The target was peptide methionine sulfoxide reductase MsrA, from bacteria.

Target sequence: MKKFFLLLMALMLISCSGQEQRPINKKLKKMNIDKNNLEYIVFGGGCFWCVESCFNMLNGVDKAVSGYSGGHTKNPTYEEVCTGETGHAEVVQIAYDPQIISYEQLMEVFFFLHDPTQLNRQGNDIGTQYRSVIFYKDEAEKQKAEAALKKSEESGKWPGKYVTEFAQLEKFWPAETYHQGYYWENPNTPYCSAVVGPKIQKFKDYFGEKGWLKPEEN

Starting binder: MLSEDETIELIERIFDTVLRRYGDNREILKAARRFLLRQFQQSASPRIRMVLRRYLVRVYRALKRQ

Predicted structure:
Amino acid sequence: MKKFFLLLMALMLISCSGQEQRPINKKLKKMNIDKNNLEYIVFGGGCFWCVESCFNMLNGVDKAVSGYSGGHTKNPTYEEVCTGETGHAEVVQIAYDPQIISYEQLMEVFFFLHDPTQLNRQGNDIGTQYRSVIFYKDEAEKQKAEAALKKSEESGKWPGKYVTEFAQLEKFWPAETYHQGYYWENPNTPYCSAVVGPKIQKFKDYFGEKGWLKPEEN
Amino acid sequence: MLSEDETIELIERIFDTVLRRYGDNREILKAARRFLLRQFQQSASPRIRMVLRRYLVRVYRALKRQ
């Protein structure tokens, strides 16, 4: 009885820890987005592969594009940013239809996906390129960002002082083409399997239940 | 299979040699950069990633001097 029960519990734990593989190369169906009404936001919260993948799954998001912003160099490359010497953060630019998904909903997802209390790192990704940062285009967007941060702090999801940087957006530099959709092409690398995939699965479980995700195409 | 410590020691041995003997050879440094970057993108080990990043910085600086 006890040994059988312990074996069943162990199998359930193994099943839970390894069961949900990352989505394979399924094309997500876009909703009825009005491309004449798109708004754009830019922020970073760790490795942009995860952030990009998650935001591209949201209903009302036209496109999330991986890139760099906030540094002092022009035309940055991934290898340059990886040195930590450019001042750039890994960021995602999100084009969205505000009639379908709000700025506040996007910020809820942003503060869900990463720990905003970790200065110049995200988990085991250490470096200024992995910092929590919101790039605002004007004062109105800055005020919305500040309000969203306050709401997230009051929720208690992340215990500790938020260290998210607010900076005025000067330039968004798109990352190299191979970075766009990287997780979908490379789900089984050690990093993607251990770091990116689990974050995406938590995102899907939570926001899928809320009804915020695009329907999958058949 | 190499342990994490053995992997780090191998990286250090190889890339210390690359930088000392071939530090002014652009094509060898570019090849070193490609290898270091590929390993950095794929590794799940924080310690290995920190070592790879350290050599990426040194190779980047050596390339800039040219």
């Amino acid at each position: 009885m006890k040994k059988f029960f312990l074996l069943l519990m162990a199998l359930m734990l193994i099943s839970c820890s390894g069961q949900e593989q990352r989505p394979i190369n399924k094309k997500l169906k876009k909703m009825n987005i009005d491309k004449n009404n798109l708004e754009y936001i830019v922020f970073g919260g760790g490795c942009f592969w995860c952030v990009e993948s998650c935001f591209n799954m949201l209903n009302g998001v036209d496109k999330a594009v991986s890139g760099y912003s906030g540094g002092h160099t022009k035309n940055p490359t991934y290898e340059e940013v990886c040195t930590g010497e450019t001042g750039h953060a890994e960021v995602v630019q999100i084009a969205y239809d505000p009639q379908i998904i709000s700025y506040e909903q996007l910020m809820e997802v942003f503060f869900f996906l990463h720990d905003p209390t970790q200065l110049n790192r995200q988990g085991n990704d250490i470096g200024t390129q992995y910092r929590s940062v919101i790039f605002y285009k004007d004062e109105a967007e800055k005020q919305k960002a500040e309000a969203a941060l306050k709401k997230s702090e009051e929720s208690g999801k992340w215990p500790g002082k938020y260290v998210t940087e607010f900076a005025q957006l000067e330039k968004f530099w798109p990352a190299e083409t191979y970075h766009q959709g990287y997780y979908w092409e490379n789900p089984n690398t050690p990093y993607c399997s251990a770091v990116v995939g689990p974050k995406i699965q938590k995102f899907k479980d939570y926001f899928g239940e809320k009804g915020w995700l695009k329907p999958e195409e058949n | 299979m190499l342990s994490e410590d053995e992997t780090i020691e191998l990286i250090e041995r190889i890339f210390d040699t690359v930088l000392r003997r071939y530090g002014d050879n652009r094509e060898i440094l570019k090849a070193a950069r490609r290898f270091l970057l590929r390993q950095f993108q794929q590794s799940a080990s924080p310690r290995i990633r920190m070592v790879l990043r350290r050599y990426l910085v040194r190779v980047y600086r050596a390339l800039k001097r040219q």

Every structure and binding effect I describe was predicted by computation, and none was measured.

## Variant 1: P46K

Consider P46K. Relative to the starting design, our first running best, predicted affinity fell sharply. The proline, in binder helix 3, had rested against target N124, and with lysine no reliable pose emerged. Perhaps this spot needed the compact, rigid ring. The proline stayed.

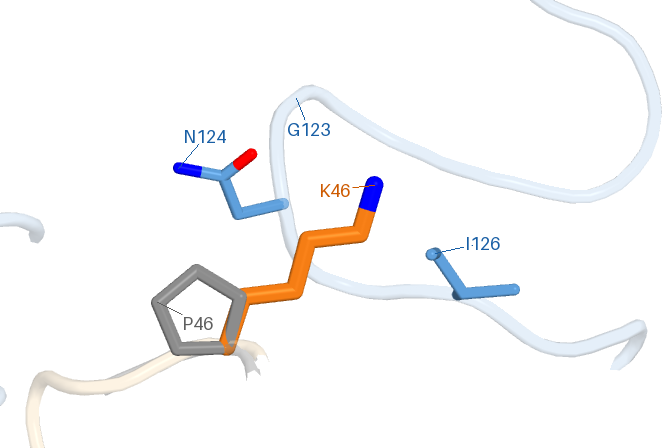
P46K laid onto the earlier pose, with the old side chain gray, the new one orange, and target G123, N124 and I126 blue. The close-ups each come from a single predicted structure, whose polar contacts are dashed; the text counts only contacts that most of the models share.

## Variant 2: M1G

For M1G, the model returned severely impaired binding. The binder's first residue had made no lasting contact with the target, yet with glycine there the complex became uncertain. The contacts didn't explain this loss, and the replacement was dropped.

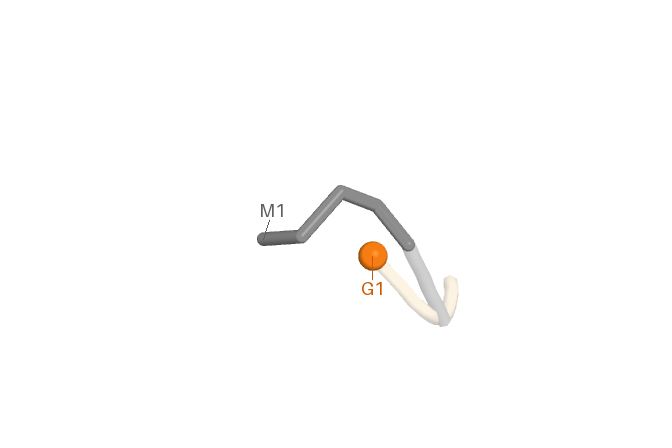
M1G laid onto the earlier pose, with no target residue near enough to draw.

## Variant 3: Q41Y/S43H

I'd call Q41Y/S43H a heavy loser for predicted binding. In binder helix 2, Q41 had lain against target W49 and Y78 and hydrogen-bonded to Y178, while binder loop residue S43 only grazed target Y191. The variant couldn't be placed reliably and was discarded. Either new ring might have crowded the interface.

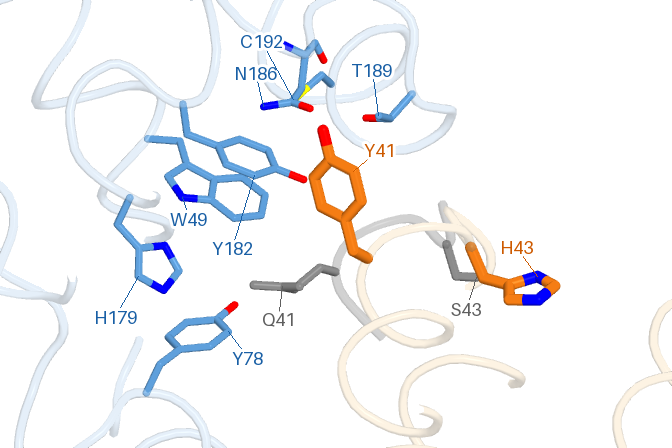
Q41Y/S43H laid onto the earlier pose, near target W49, Y78, Y182 and T189.

## Variant 4: A44I

The A44I variant showed reduced binding in the prediction. This alanine, in a binder loop, had nestled against target P190. Isoleucine gave no trustworthy pose, so I could only infer that its branched bulk fitted poorly. The running best stood.

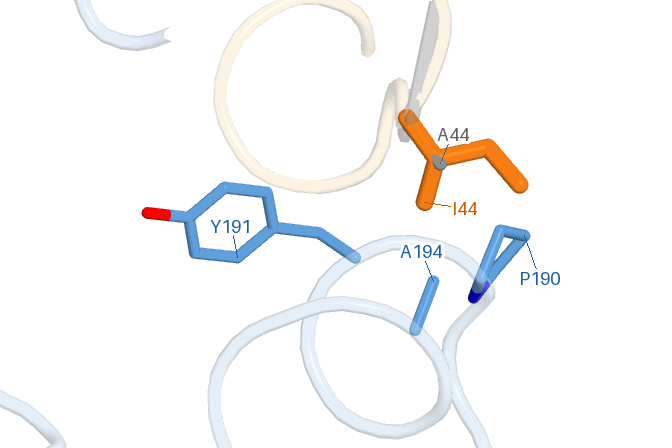
A44I laid onto the earlier pose, beside target P190, Y191 and A194.

## Variant 5: A44G

For A44G, the predicted change in binding was a decrease, again without a dependable pose. Glycine removed the methyl group that had met target P190, and probably loosened the loop. With a larger and a smaller residue both faring worse, alanine seemed a good fit, and it stayed.

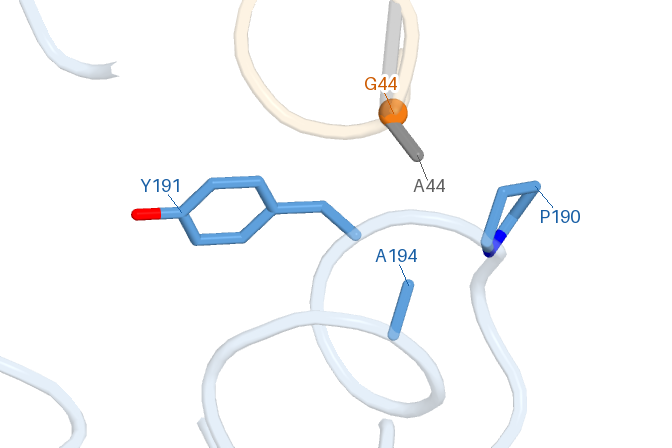
A44G laid onto the earlier pose, beside target P190, Y191 and A194.

## Variant 6: Q41M/M50Q

Now consider Q41M/M50Q. Predicted affinity rose greatly, making this the running best. The pose shifted, and binder M41 gave up the hydrogen bond to target Y178 but packed among W49, Y78, Y178 and Y182. A flexible, nonpolar, sulfur-bearing chain plausibly suited those aromatic rings. Meanwhile, binder M50 had touched target I126, whereas Q50 found no steady partner. I suspected position 41 drove the gain, but the replacements came together, and both were carried forward.

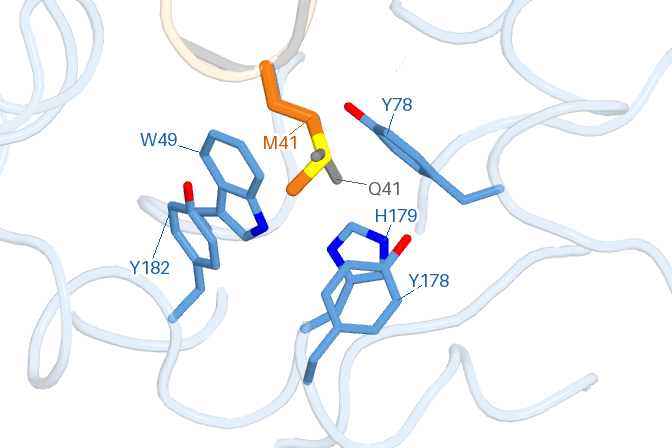
Q41M, with the old binder laid onto the new pose, among target W49, Y78, Y178 and Y182.

## Variant 7: Q42I

The model's answer for Q42I was improved binding. This helix 2 position kept its backbone hydrogen bond to the backbone of target Y191, and isoleucine added packing against target T189. Its branched hydrocarbon likely complemented the threonine's methyl group. Q42I joined the running best.

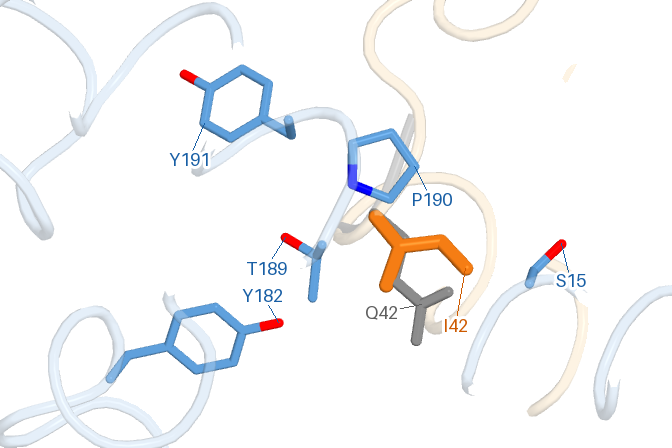
Q42I beside target T189, P190 and Y191.

## Variant 8: A44I/R53K

I'd count A44I/R53K a big loser for modelled binding. Binder R53, in helix 3, had hydrogen-bonded to the backbone of target C82 and I126, which lysine merely brushed. Binder I44 met target Y191 and A194 instead of P190, the pose moved, and binder R49 lost its packing against target Y191. Both the lost bonds and the added bulk could have mattered, and neither replacement was kept.

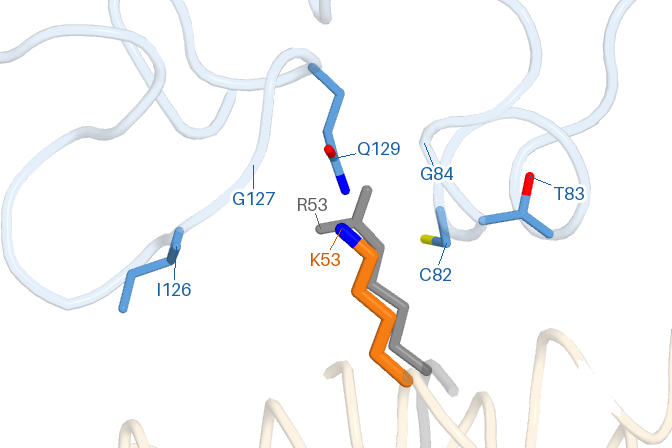
R53K near target C82, T83, I126 and Q129.

## Variant 9: I14V/M41I

The I14V/M41I variant showed much weaker predicted binding and was set aside. In binder helix 1, position 14 traded target L8 for F4 and L11, and binder F35 also picked up L11. Binder I41 still met target W49, Y78 and Y182, but lost Y178. Isoleucine may have lacked methionine's reach, though this pair alone couldn't establish that.

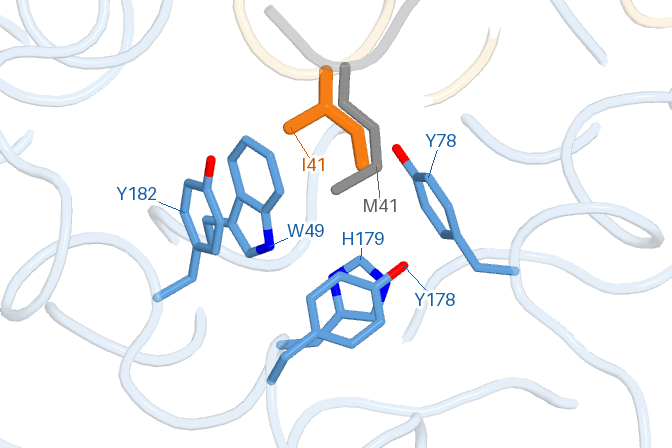
M41I among target W49, Y78, Y178 and Y182.

## Variant 10: R13M/P46R

With R13M/P46R, the computed change in binding was a steep decrease. Binder R13 had no regular partner, while P46 had leaned on target N124. The variant had no convincing pose and was dropped. A long, positive side chain at 46 had again accompanied a loss, although R13M could have contributed.

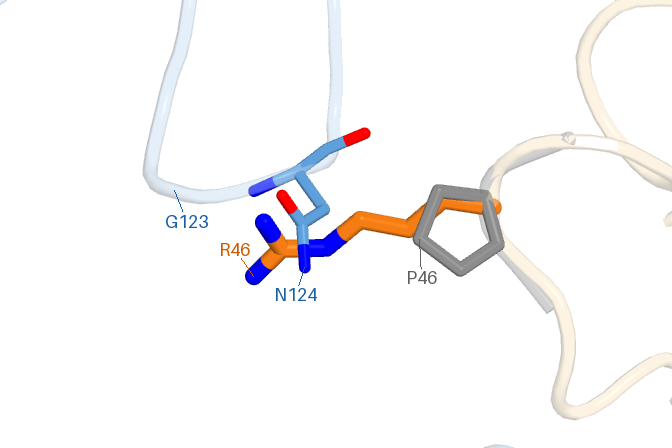
P46R laid onto the earlier pose, beside target G123 and N124.

## Variant 11: F15L/S43L

Take F15L/S43L. Predicted affinity was neither appreciably raised nor lowered. Binder position 15 had no steady contact before or after. Position 43 went from skimming target Y191 to resting on S15, and binder I14, V18 and I28 gained target L7, F4 and M1, respectively. Extra contact with the target's N-terminal stretch apparently bought little, and the running best held.

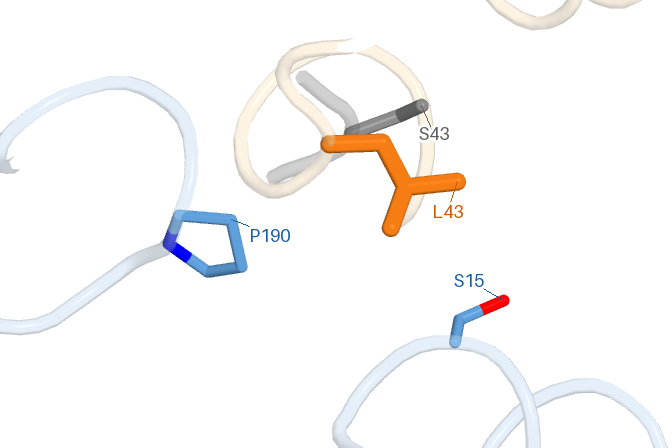
S43L near target S15 and P190.

## Variant 12: I14V/R38E

For I14V/R38E, the model reported essentially unaltered binding. Binder position 14 lost target L8, position 38 lost its faint touch on target C16, and binder L10 gained target L11. Reversing the charge at 38 was probably tolerated because that side chain was hardly engaged. Neither replacement was adopted.

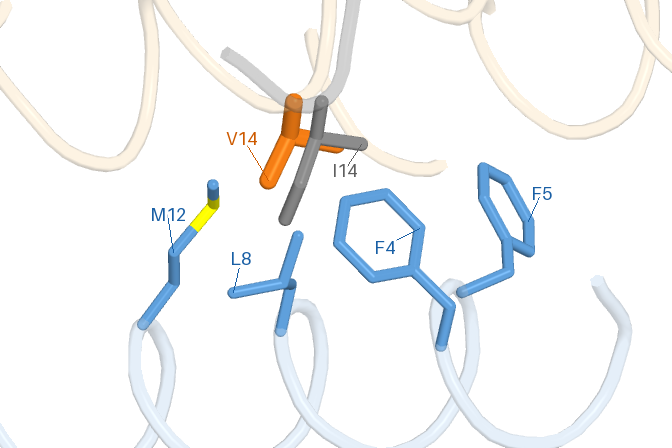
I14V near target F4, F5, L8 and M12.

## Variant 13: I42E

I'd call I42E neutral for predicted binding. Glutamate preserved both the packing against target T189 and the backbone bond to Y191. So a hydrophobic residue wasn't essential here. What isoleucine and glutamate shared, and glutamine had lacked, was the T189 contact, which may have been what counted. Isoleucine stayed.

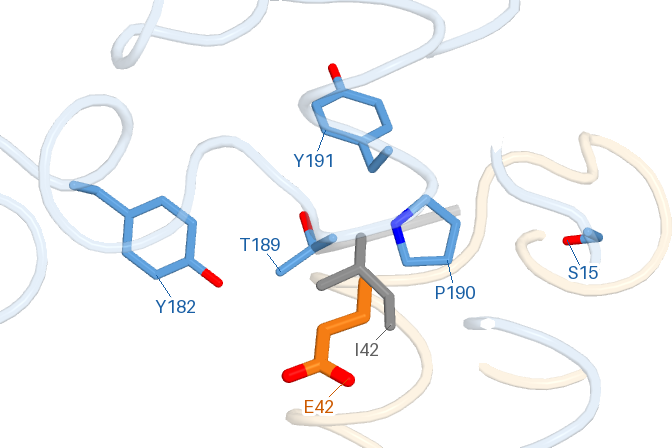
I42E beside target T189, P190 and Y191.

## Variant 14: I14V

The I14V variant showed about the same predicted binding and wasn't kept. The shorter valine let go of target L8 without finding another partner, suggesting that contact was dispensable. This also pointed to M41I, alone or in combination, as the likely source of the large loss with I14V/M41I.

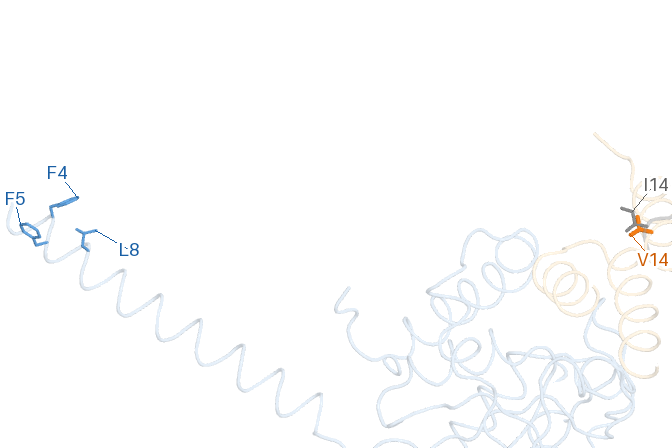
I14V near target F4, F5 and L8.

## Variant 15: I42A/S43P

For I42A/S43P, the expected change in binding was a large decrease, and no credible pose emerged. Alanine removed most of the side chain that had met target T189. Proline, replacing a serine that scarcely reached target Y191, may have distorted the neighboring backbone bond to that tyrosine. I couldn't separate the effects, and both replacements were dropped.

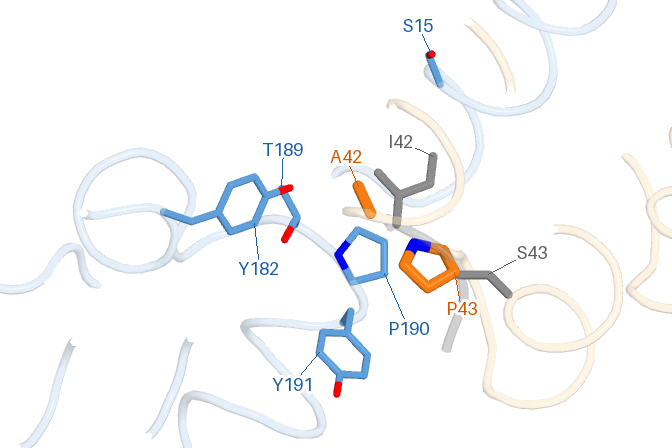
I42A/S43P laid onto the earlier pose, near target S15, T189, P190 and Y191.

## Variant 16: R61N

Consider R61N. Relative to the running best, predicted affinity was lowered. In binder helix 3, R61 had formed a salt bridge with target E85, which the short, neutral asparagine hardly reached. The pose shifted: binder I14 and F35 gained target L7 and L11, and binder R53 hydrogen-bonded to target Q129. These apparently didn't make up for the charge pair, so arginine stayed.

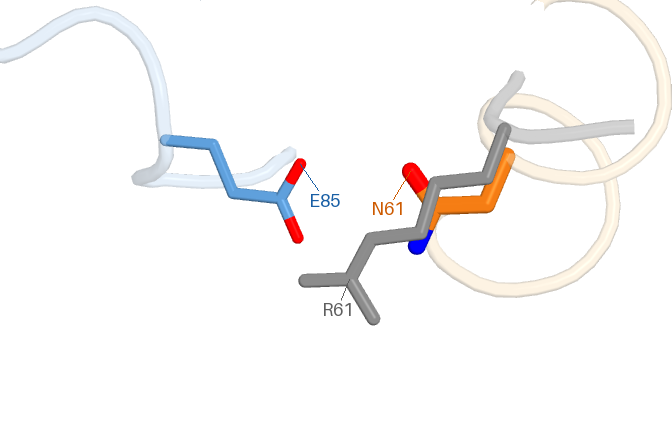
R61N beside target E85.

## Variant 17: F40Y/R53Q

The model's verdict on F40Y/R53Q was improved binding, and this became the running best. Binder Y40 retained phenylalanine's packing against target C82, and its hydroxyl allowed a hydrogen bond to target Y130. Binder Q53 kept the bond to the backbone of target C82 but lost that to I126. As the pose adjusted, binder F35 gained target L11, and binder L37 gained target C82. The new hydrogen bond was an appealing explanation, but neither replacement was tested alone.

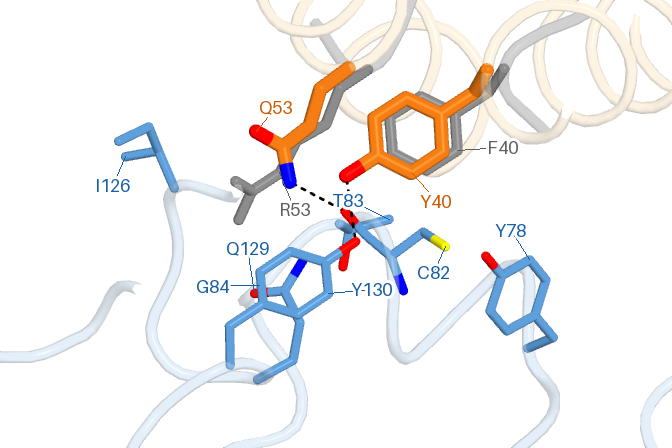
F40Y/R53Q near target C82, T83, I126 and Y130.

## Variant 18: R33I/Y60W

I'd call R33I/Y60W a loser for predicted binding, by a wide margin. Binder R33 had lain along target E79, and binder Y60 against target E80 and T83. The variant's placement was uncertain. Removing a positive charge beside that acidic patch could have hurt, as could the larger ring. Neither was kept.

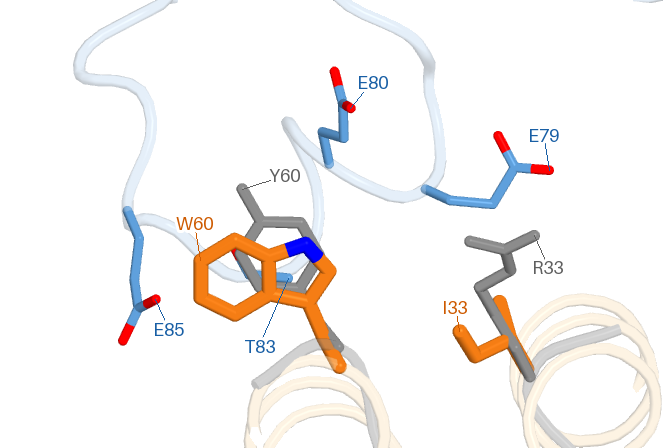
R33I/Y60W laid onto the earlier pose, near target E79, E80, T83 and E85.

## What the predictions favored

The best design overall carried F40Y/Q41M/Q42I/M50Q/R53Q and was predicted to bind far better than the start, with a confidently modelled interface.

Final binder: MLSEDETIELIERIFDTVLRRYGDNREILKAARRFLLRQYMISASPRIRQVLQRYLVRVYRALKRQ

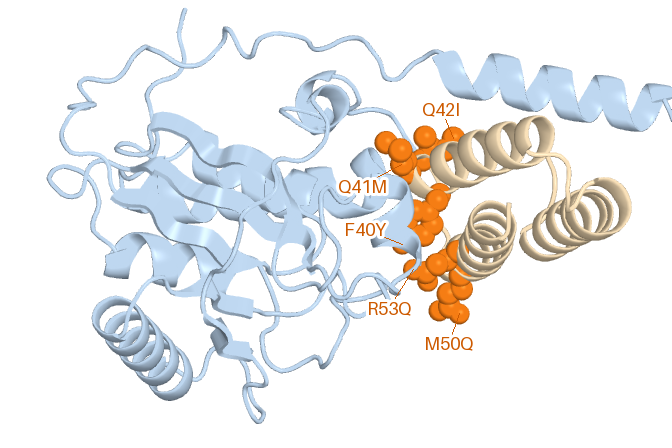
The final complex, with the target pale blue, the binder pale orange, and side chains that differ from the start as orange spheres.

So what did this target want? The predictions favored an interface carried by binder helices 2 and 3 and the loop between them. They favored flexible, nonpolar methionine at 41, among target W49, Y78, Y178 and Y182. At 42, either isoleucine or glutamate reached target T189 while the backbone bonded to Y191. Tyrosine at 40 and glutamine at 53 were favored as a pair, hydrogen-bonding to target Y130 and the C82 backbone.

They also favored keeping a small alanine at 44 against target P190, proline at 46 against target N124, and a long, positive side chain at 61 for target E85. Binder R49 formed a salt bridge with target D125, though it was never varied, and binder R33 and Y60 were best left as they were, on the evidence of one paired change.

The things to avoid were lysine at 46, isoleucine or glycine at 44, losing the salt bridge at 61, and probably isoleucine at 41. Glycine at position 1 was costly too, for no visible reason. Extra packing against the target's N-terminal stretch brought little predicted benefit by itself.